# Side-chain swaps in a minibinder against a bacterial tautomerase family protein

The starting design is a helical minibinder of 90 residues, modelled against a bacterial tautomerase family protein.

Target sequence: MPLWHIYCPENAYSAEDKRALATRITDLYADVGLPRFYASIVFHELPKNSFFVGGKATNDFVRIWIDQIARATAPERRAWWLERVNTTLNPFARERGYRWEVHIDETPIDFWTIQGMKPPDPDSEAEKHWVKEDRPSAYS

Starting design: SDAAAVEDAKLRALDVLHYHEFDPSVIRLVESYDAFTFTPEAAEEVMRAGRASLDRNPSLTEDQKERILMQLRKRLNVFLAAVRRYKRNQ

Backbone model:
């Protein structure tokens, strides 16, 4: 259910870098009790002449767009989550000397399907089952 | 480093508390610990405070509370393991 779009220059990340970052992102959600398969991460590698910042072609900028389930969350909890997202990205963005920008979109849970099914309610028995099996399955 | 691993484990425990909207007092309790003060007894105090926090949430069933507390316990056990490794290597 969280979808991470990572727009980056060609050759910004090796195959091992992508695997390591995808694992860090997945752990972020698994650690709080979500199924691991909910996290999908897409790297959009772009040639210099297809990626512009401030009107200039770039090879040192990474843009991260996250779409996740909408939450009725207090502002301080949003600030915590943004900080954790930044900390998760730091080894692959700030520490690599890239310029970078992140934003989070929210989508209501009733506008999601997984294998054509409505996602189970948070912390429900069905969600617990999906966590254990790490795959979606029919539920009632 | 071992010190970085302790901080990472602590942050992951705090992630559970923030995500599941535990009372600020439980969050502050965990924030107060470090590698020298986080003990098995401290972990049990966090679990007691955490259960009390979830019991005040009328939207949670007993099964939901149990599942959330299992996630918290898992993160606290990792935190304890990191602390033990750090102390061993001092």
């Amino acid at each position: 259910m969280p979808l991470w779009h990572i727009y980056c220059p060609e050759n910004a990340y090796s195959a091992e870098d992508k695997r390591a970052l995808a694992t860090r992102i997945t752990d972020l959600y698994a650690d709080v009790g979500l199924p691991r398969f909910y996290a999908s991460i897409v790297f959009h590698e772009l040639p210099k002449n297809s990626f512009f910042v401030g009107g200039k072609a770039t090879n040192d900028f990474v843009r991260i767009w996250i779409d996740q389930i909408a939450r009725a969350t207090a502002p301080e909890r949003r600030a915590w989550w943004l900080e954790r997202v930044n900390t998760t990205l730091n080894p692959f963005a700030r520490e690599r000397g890239y310029r970078w920008e992140v934003h989070i979109d929210e989508t209501p849970i009733d506008f999601w399907t997984i294998q054509g099914m409505k996602p189970p309610d948070p912390d429900s028995e069905a969600e617990k089952h999906w966590v254990k099996e790490d795959r979606p399955s029919a539920y009632s | 480093s071992d010190a970085a691993a302790v901080e990472d484990a602590k942050l992951r425990a705090l992630d559970v508390l923030h995500y599941h909207e535990f009372d600020p007092s439980v969050i502050r309790l965990v924030e107060s610990y470090d590698a020298f003060t986080f003990t098995p007894e401290a972990a049990e105090e966090v679990m007691r405070a955490g259960r009390a926090s979830l019991d005040r949430n009328p939207s949670l069933t007993e099964d939901q509370k149990e599942r959330i507390l299992m996630q918290l316990r898992k993160r606290l056990n990792v935190f304890l393991a990191a602390v033990r490794r750090y102390k061993r290597n001092q």

All structures and outcomes here are computed, and none has been checked by experiment.

The binder sits on the target mainly through helices 1 and 4. On helix 1, L11, L14 and H18 gather around target W80, while D15 hydrogen-bonds to that tryptophan and forms a salt bridge with target R84. Binder R12 pairs with target D31, and binder V16, Y19 and H20 meet target V32. In the following loop, E21 and F22 reach target R77.

On helix 4, Q64, R67 and I68 face the target stretch from P122 to K128, Q71 rests against target G33, and R75 pairs with target D31.

Each trial makes one or more swaps in the working design, the best binder so far, and is compared with it.

## Trial 1: R67→A and R75→K

On helix 4, R67 hydrogen-bonds to the backbone of target G33, forms salt bridges with target D123 and E127, and leans on target K128. Binder R75 pairs with target D31.

Predicted affinity falls sharply, and both swaps are dropped. K75 preserves its salt bridge, but A67 makes no lasting contact, and binder V16 and Q71 lose touch with target V32 and G33. Removing the long side chain at 67 is the likelier cause, though the paired swaps leave this unproven.

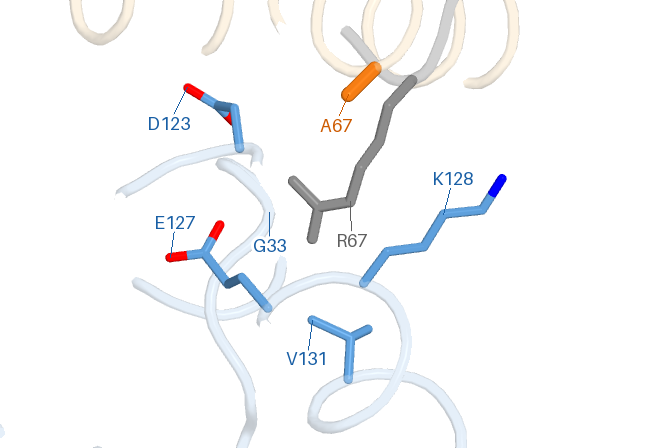
R67→A near target G33, D123, E127, K128 and V131, with the old side chain gray, the new one orange and target residues blue. Here and below, any dashes link polar atoms that lie close in one sampled model; the description keeps to bonds found in a majority of the models.

## Trial 2: H18→Y and R75→H

H18 on helix 1 lies against target W80, and R75 on helix 4 offers its positive charge to target D31.

Predicted affinity holds about level, so the working design stays. Y18 still meets the tryptophan, and H75 hydrogen-bonds to the backbone of target D31. Binder R67 trades its salt bridges for one with target E125. Both swapped positions seem to allow some variation, unless their effects cancel.

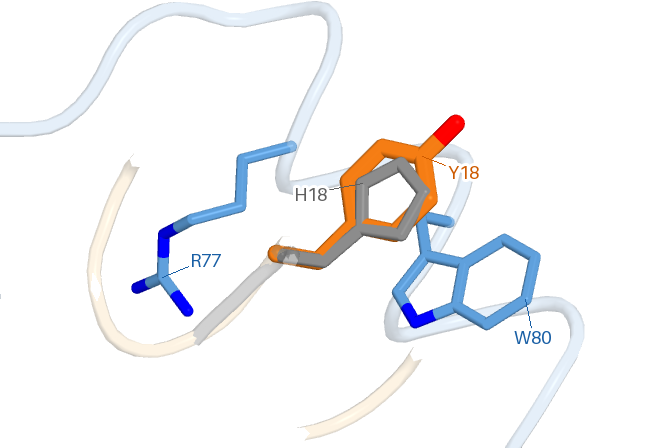
H18→Y beside target R77 and W80.

## Trial 3: Q64→S

Q64, on helix 4, hydrogen-bonds to the backbone of target P122 and touches target D123.

There is little change in predicted affinity, and serine is not adopted. The shorter side chain loses the hydrogen bond and only grazes target D123, while binder R67 lets go of target E127. These polar contacts probably contribute little, as is common where water competes for the same groups.

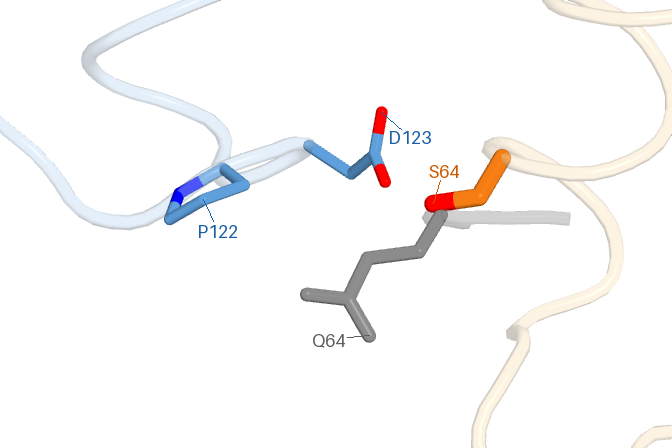
Q64→S beside target P122 and D123.

## Trial 4: Y19→Q and R67→T

Y19 on helix 1 nestles against target V32, L34 and R71, and hydrogen-bonds with that arginine. Binder R67 spans target G33, D123, E127 and K128.

The pair brings a steep fall in predicted affinity and is discarded. The variant cannot be placed reliably on the target, so its contacts are unknown. Both swaps shrink well-connected side chains, and either could be responsible.

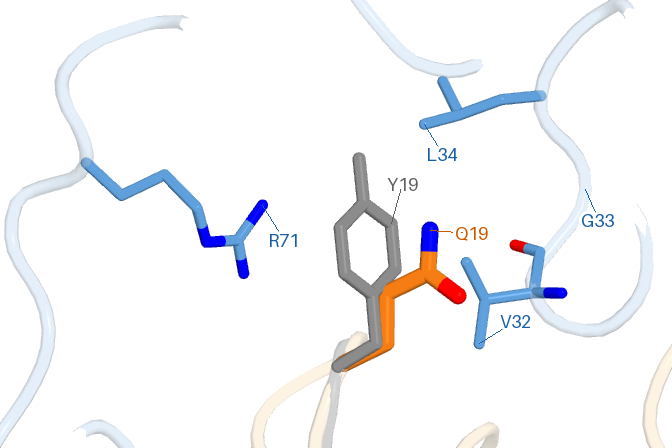
Y19→Q, laid onto the earlier design's pose, near target V32, G33, L34 and R71.

## Trial 5: L11→Y and H18→I

L11 and H18 both touch target W80 from helix 1, about two turns apart.

Predicted affinity falls, and neither swap is kept. I18 still reaches the tryptophan, but Y11 lies against target R84 instead. Leucine may fit beside the indole ring better than the larger tyrosine, although the swap at 18 could share the blame.

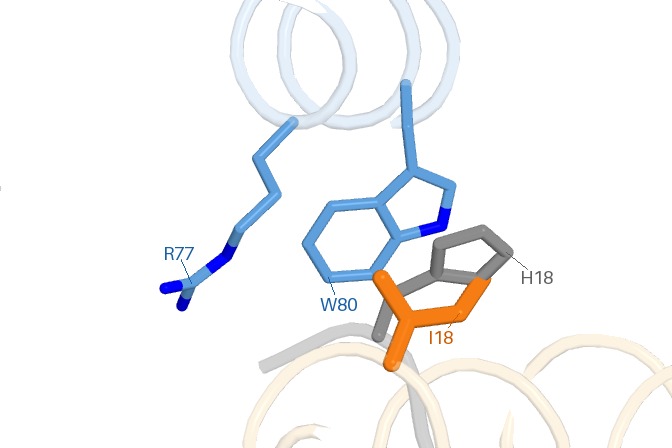
H18→I beside target R77 and W80.

## Trial 6: D15→W and Y19→A

Binder D15 engages target W80 and R84. One turn along helix 1, Y19 contacts target V32, L34 and R71.

The fall in predicted affinity is large, leaving the working design unchanged. No dependable binding arrangement emerges. Tryptophan puts bulk where a small charged group was, and alanine removes an aromatic ring with its hydroxyl. Either change could plausibly unseat the helix.

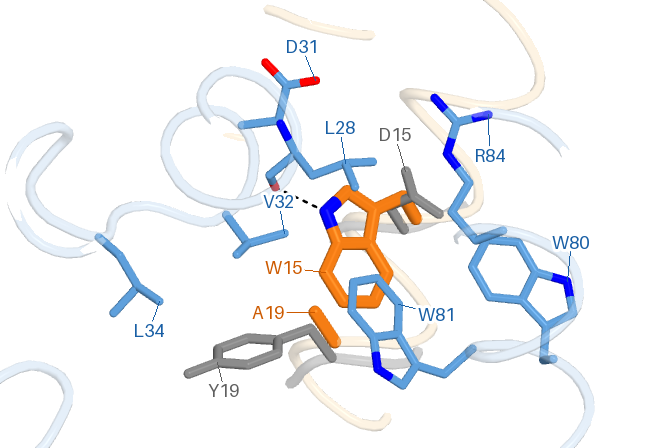
D15→W and Y19→A among target L28, D31, V32, L34, W80, W81 and R84.

## Trial 7: L11→R

This swap puts a long, charged side chain in place of the helix 1 leucine that touches target W80.

Predicted affinity falls, so leucine stays. Like the earlier tyrosine, R11 leaves the tryptophan and lies along target R84. This time the swap stands alone, which strengthens the inference that leucine's nonpolar shape suits the site. A positive charge beside a target arginine may add to the cost.

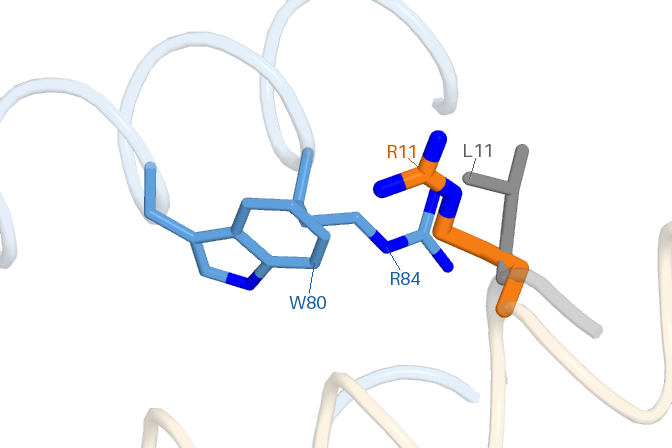
L11→R beside target W80 and R84.

## Trial 8: D15→I

On helix 1, D15 accepts a hydrogen bond from target W80 and pairs with target R84.

With this swap alone, predicted affinity falls steeply, and aspartate is retained. The variant's position on the target is too uncertain to describe. Isoleucine's side chain can make neither interaction, which suggests that the carboxylate anchors this helix.

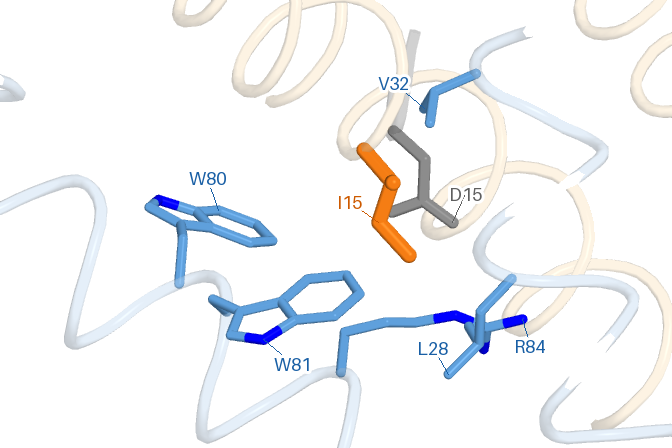
D15→I among target L28, V32, W80, W81 and R84.

## Trial 9: Q64→I and Q71→L

Both glutamines sit on helix 4. Q64 contacts target D123 and the backbone of target P122, while Q71 rests on target G33.

Predicted affinity rises strongly, and both swaps enter the working design. I64 gives up the hydrogen bond but stays against target D123, and L71 covers target G33. Elsewhere, binder L11 gains contact with target R84, and binder I68 leaves target D123.

Glycine leaves its backbone exposed, and leucine may cover that surface without the cost of pulling an amide out of water. Still, the gain cannot be assigned to either swap alone.

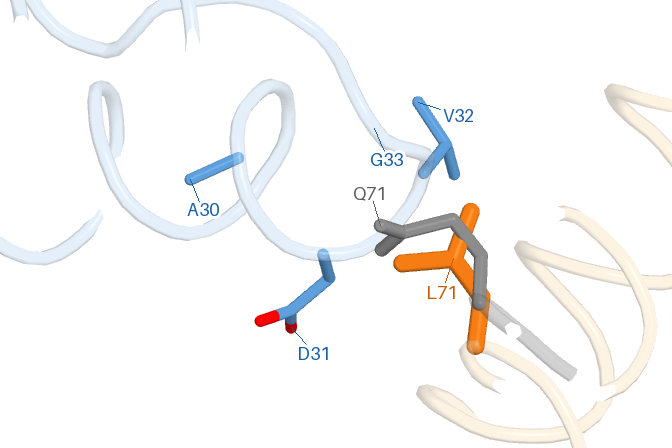
Q71→L beside target A30, D31, V32 and G33.

## Trial 10: L11→V and E21→D

Binder L11 now touches target W80 and R84. E21, in the loop after helix 1, lies against target R77. Each swap shortens a side chain while keeping its character.

The result is a fall in predicted affinity, and the pair is set aside. V11 keeps the same partners, and D21 even forms salt bridges with target R71 and R77. However, binder R12 comes near the like-charged target R84, and binder R75 fits less closely against target D31. These shifts may outweigh the new salt bridges.

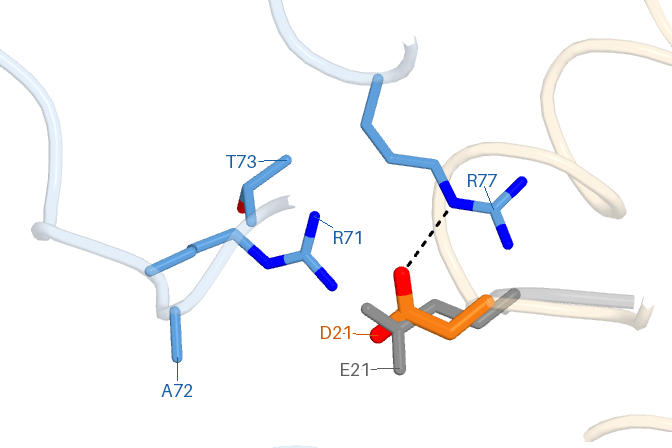
E21→D near target R71, A72, T73 and R77.

## Trial 11: L14→I and Y19→Q

On helix 1, L14 touches target W80, while Y19 lies against target V32 and hydrogen-bonds with target R71.

Predicted affinity falls heavily, so neither swap goes forward. The modelled complex is too uncertain to show new contacts. Every variant lacking Y19 has behaved this way, which points to the tyrosine, although it has always changed alongside another residue.

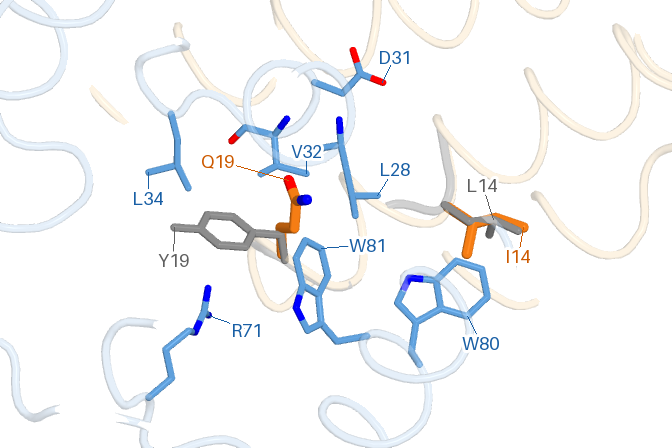
Y19→Q and L14→I, laid onto the earlier design's pose, near target V32, L34, R71 and W80.

## Trial 12: V16→I

In the working design, V16 on helix 1 only brushes target D31 and V32. Isoleucine adds a single carbon.

Predicted affinity falls a long way, and valine remains. I16 sits against target V32, which hardly explains such a loss. Crowding between the helix and the target is one possibility.

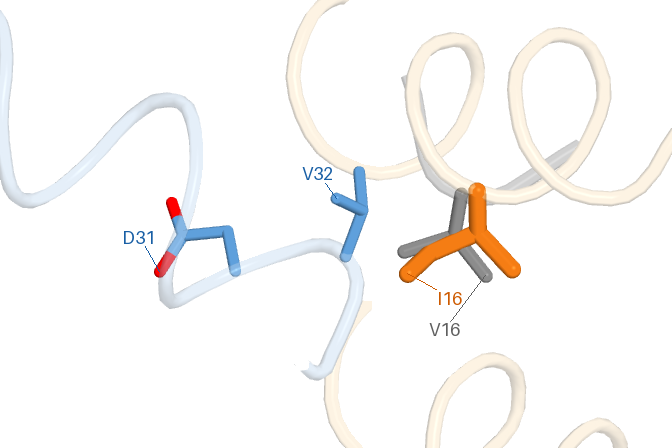
V16→I beside target D31 and V32.

## Trial 13: R67→W

R67 on helix 4 lacks its original salt bridges in the working design and simply leans on target K128.

Predicted affinity rises, and tryptophan joins the working design. W67 spreads across target K128, V131 and K132. Lysines are charged only at their tips, so their hydrocarbon stems and the valine probably form a nonpolar shelf that suits a broad ring.

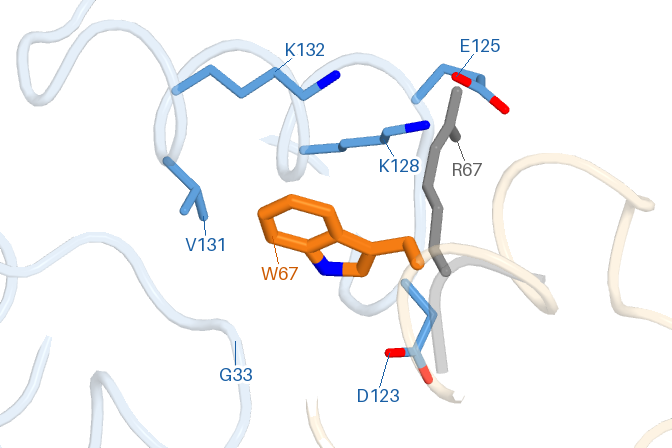
R67→W near target G33, D123, E125, K128, V131 and K132.

## Trial 14: W67→K

Binder W67 covers target K128, V131 and K132. Lysine returns a positive charge to this position.

A sharp fall in predicted affinity follows, and tryptophan keeps its place. K67 forms salt bridges with target D123 and E127 but leaves the shelf uncovered. Surface coverage appears to be worth more here than charge pairing.

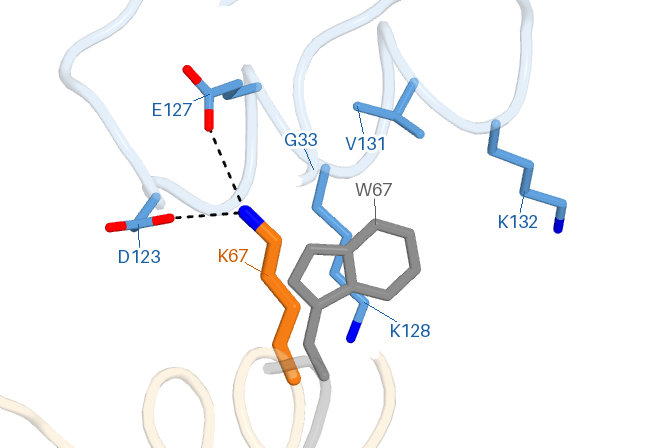
W67→K near target G33, D123, E127, K128, V131 and K132.

## Trial 15: R12→H and L71→K

R12 on helix 1 forms a salt bridge with target D31, and L71 on helix 4 lies over target G33.

Together the swaps make predicted affinity fall steeply, and both are rejected. H12 replaces the salt bridge with a hydrogen bond, while K71 still touches the glycine. The loss could come from weaker pairing with target D31, from a charge at a site that suits leucine, or from both.

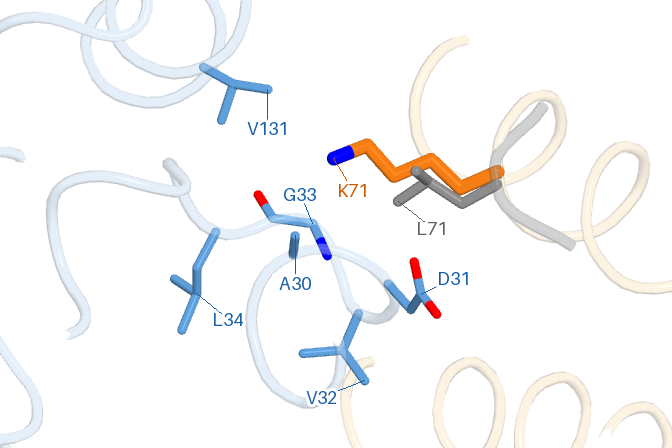
L71→K near target A30, D31, V32, G33, L34 and V131.

## Trial 16: T39→S and V78→L

T39 lies in a binder loop and V78 on helix 4. Neither makes lasting contact with the target.

Predicted affinity is essentially unchanged, and the working design stands. S39 and L78 also stay clear of the target, though binder W67 loses touch with target K132. Conservative swaps outside the interface probably have little to act on.

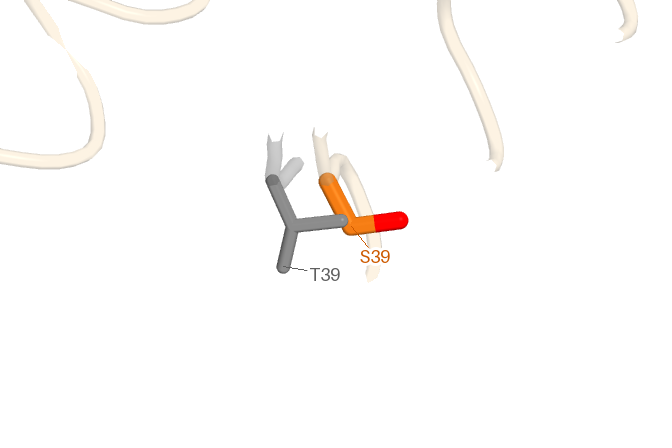
T39→S, with no target residue near enough to be drawn.

## The final design and what the target wants

The best design carries Q64→I, R67→W and Q71→L. Its predicted affinity is far above that of the starting design, and its interface is modelled with confidence.

Final design: SDAAAVEDAKLRALDVLHYHEFDPSVIRLVESYDAFTFTPEAAEEVMRAGRASLDRNPSLTEDIKEWILMLLRKRLNVFLAAVRRYKRNQ

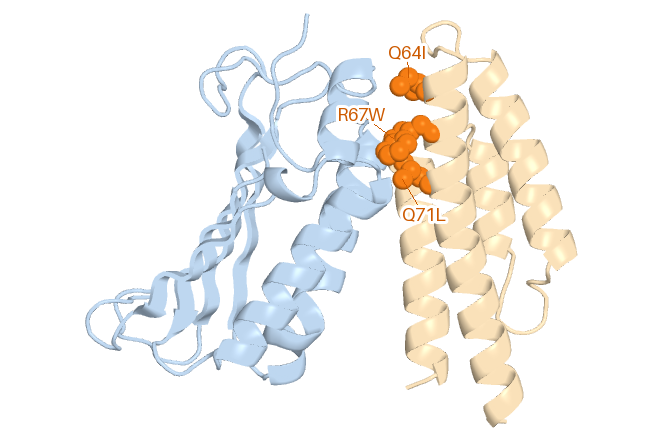
The whole final complex, with the target pale blue, the binder pale orange and the side chains from Q64→I, R67→W and Q71→L as orange spheres.

On helix 1, the predictions favor aspartate at 15 to engage target W80 and R84, with L11, L14 and H18 surrounding the tryptophan. They also favor valine at 16 and, on the evidence of paired swaps, tyrosine at 19 against target V32, L34 and R71. Binder R12 and R75 supply positive partners for target D31, although 75, like 18, appears to allow some variation.

On helix 4, the predictions favor nonpolar coverage: a broad aromatic ring at 67 over target K128, V131 and K132, and the combination of isoleucine at 64 and leucine at 71 against target D123 and G33.

The clearest swaps to avoid, by these predictions, are isoleucine at binder position 15 or 16, arginine at 11 and lysine at 67. Replacing Y19, or changing R12 and L71 together, also looks costly. Extra salt bridges do not reliably raise predicted affinity, especially when they displace a well-fitted nonpolar contact.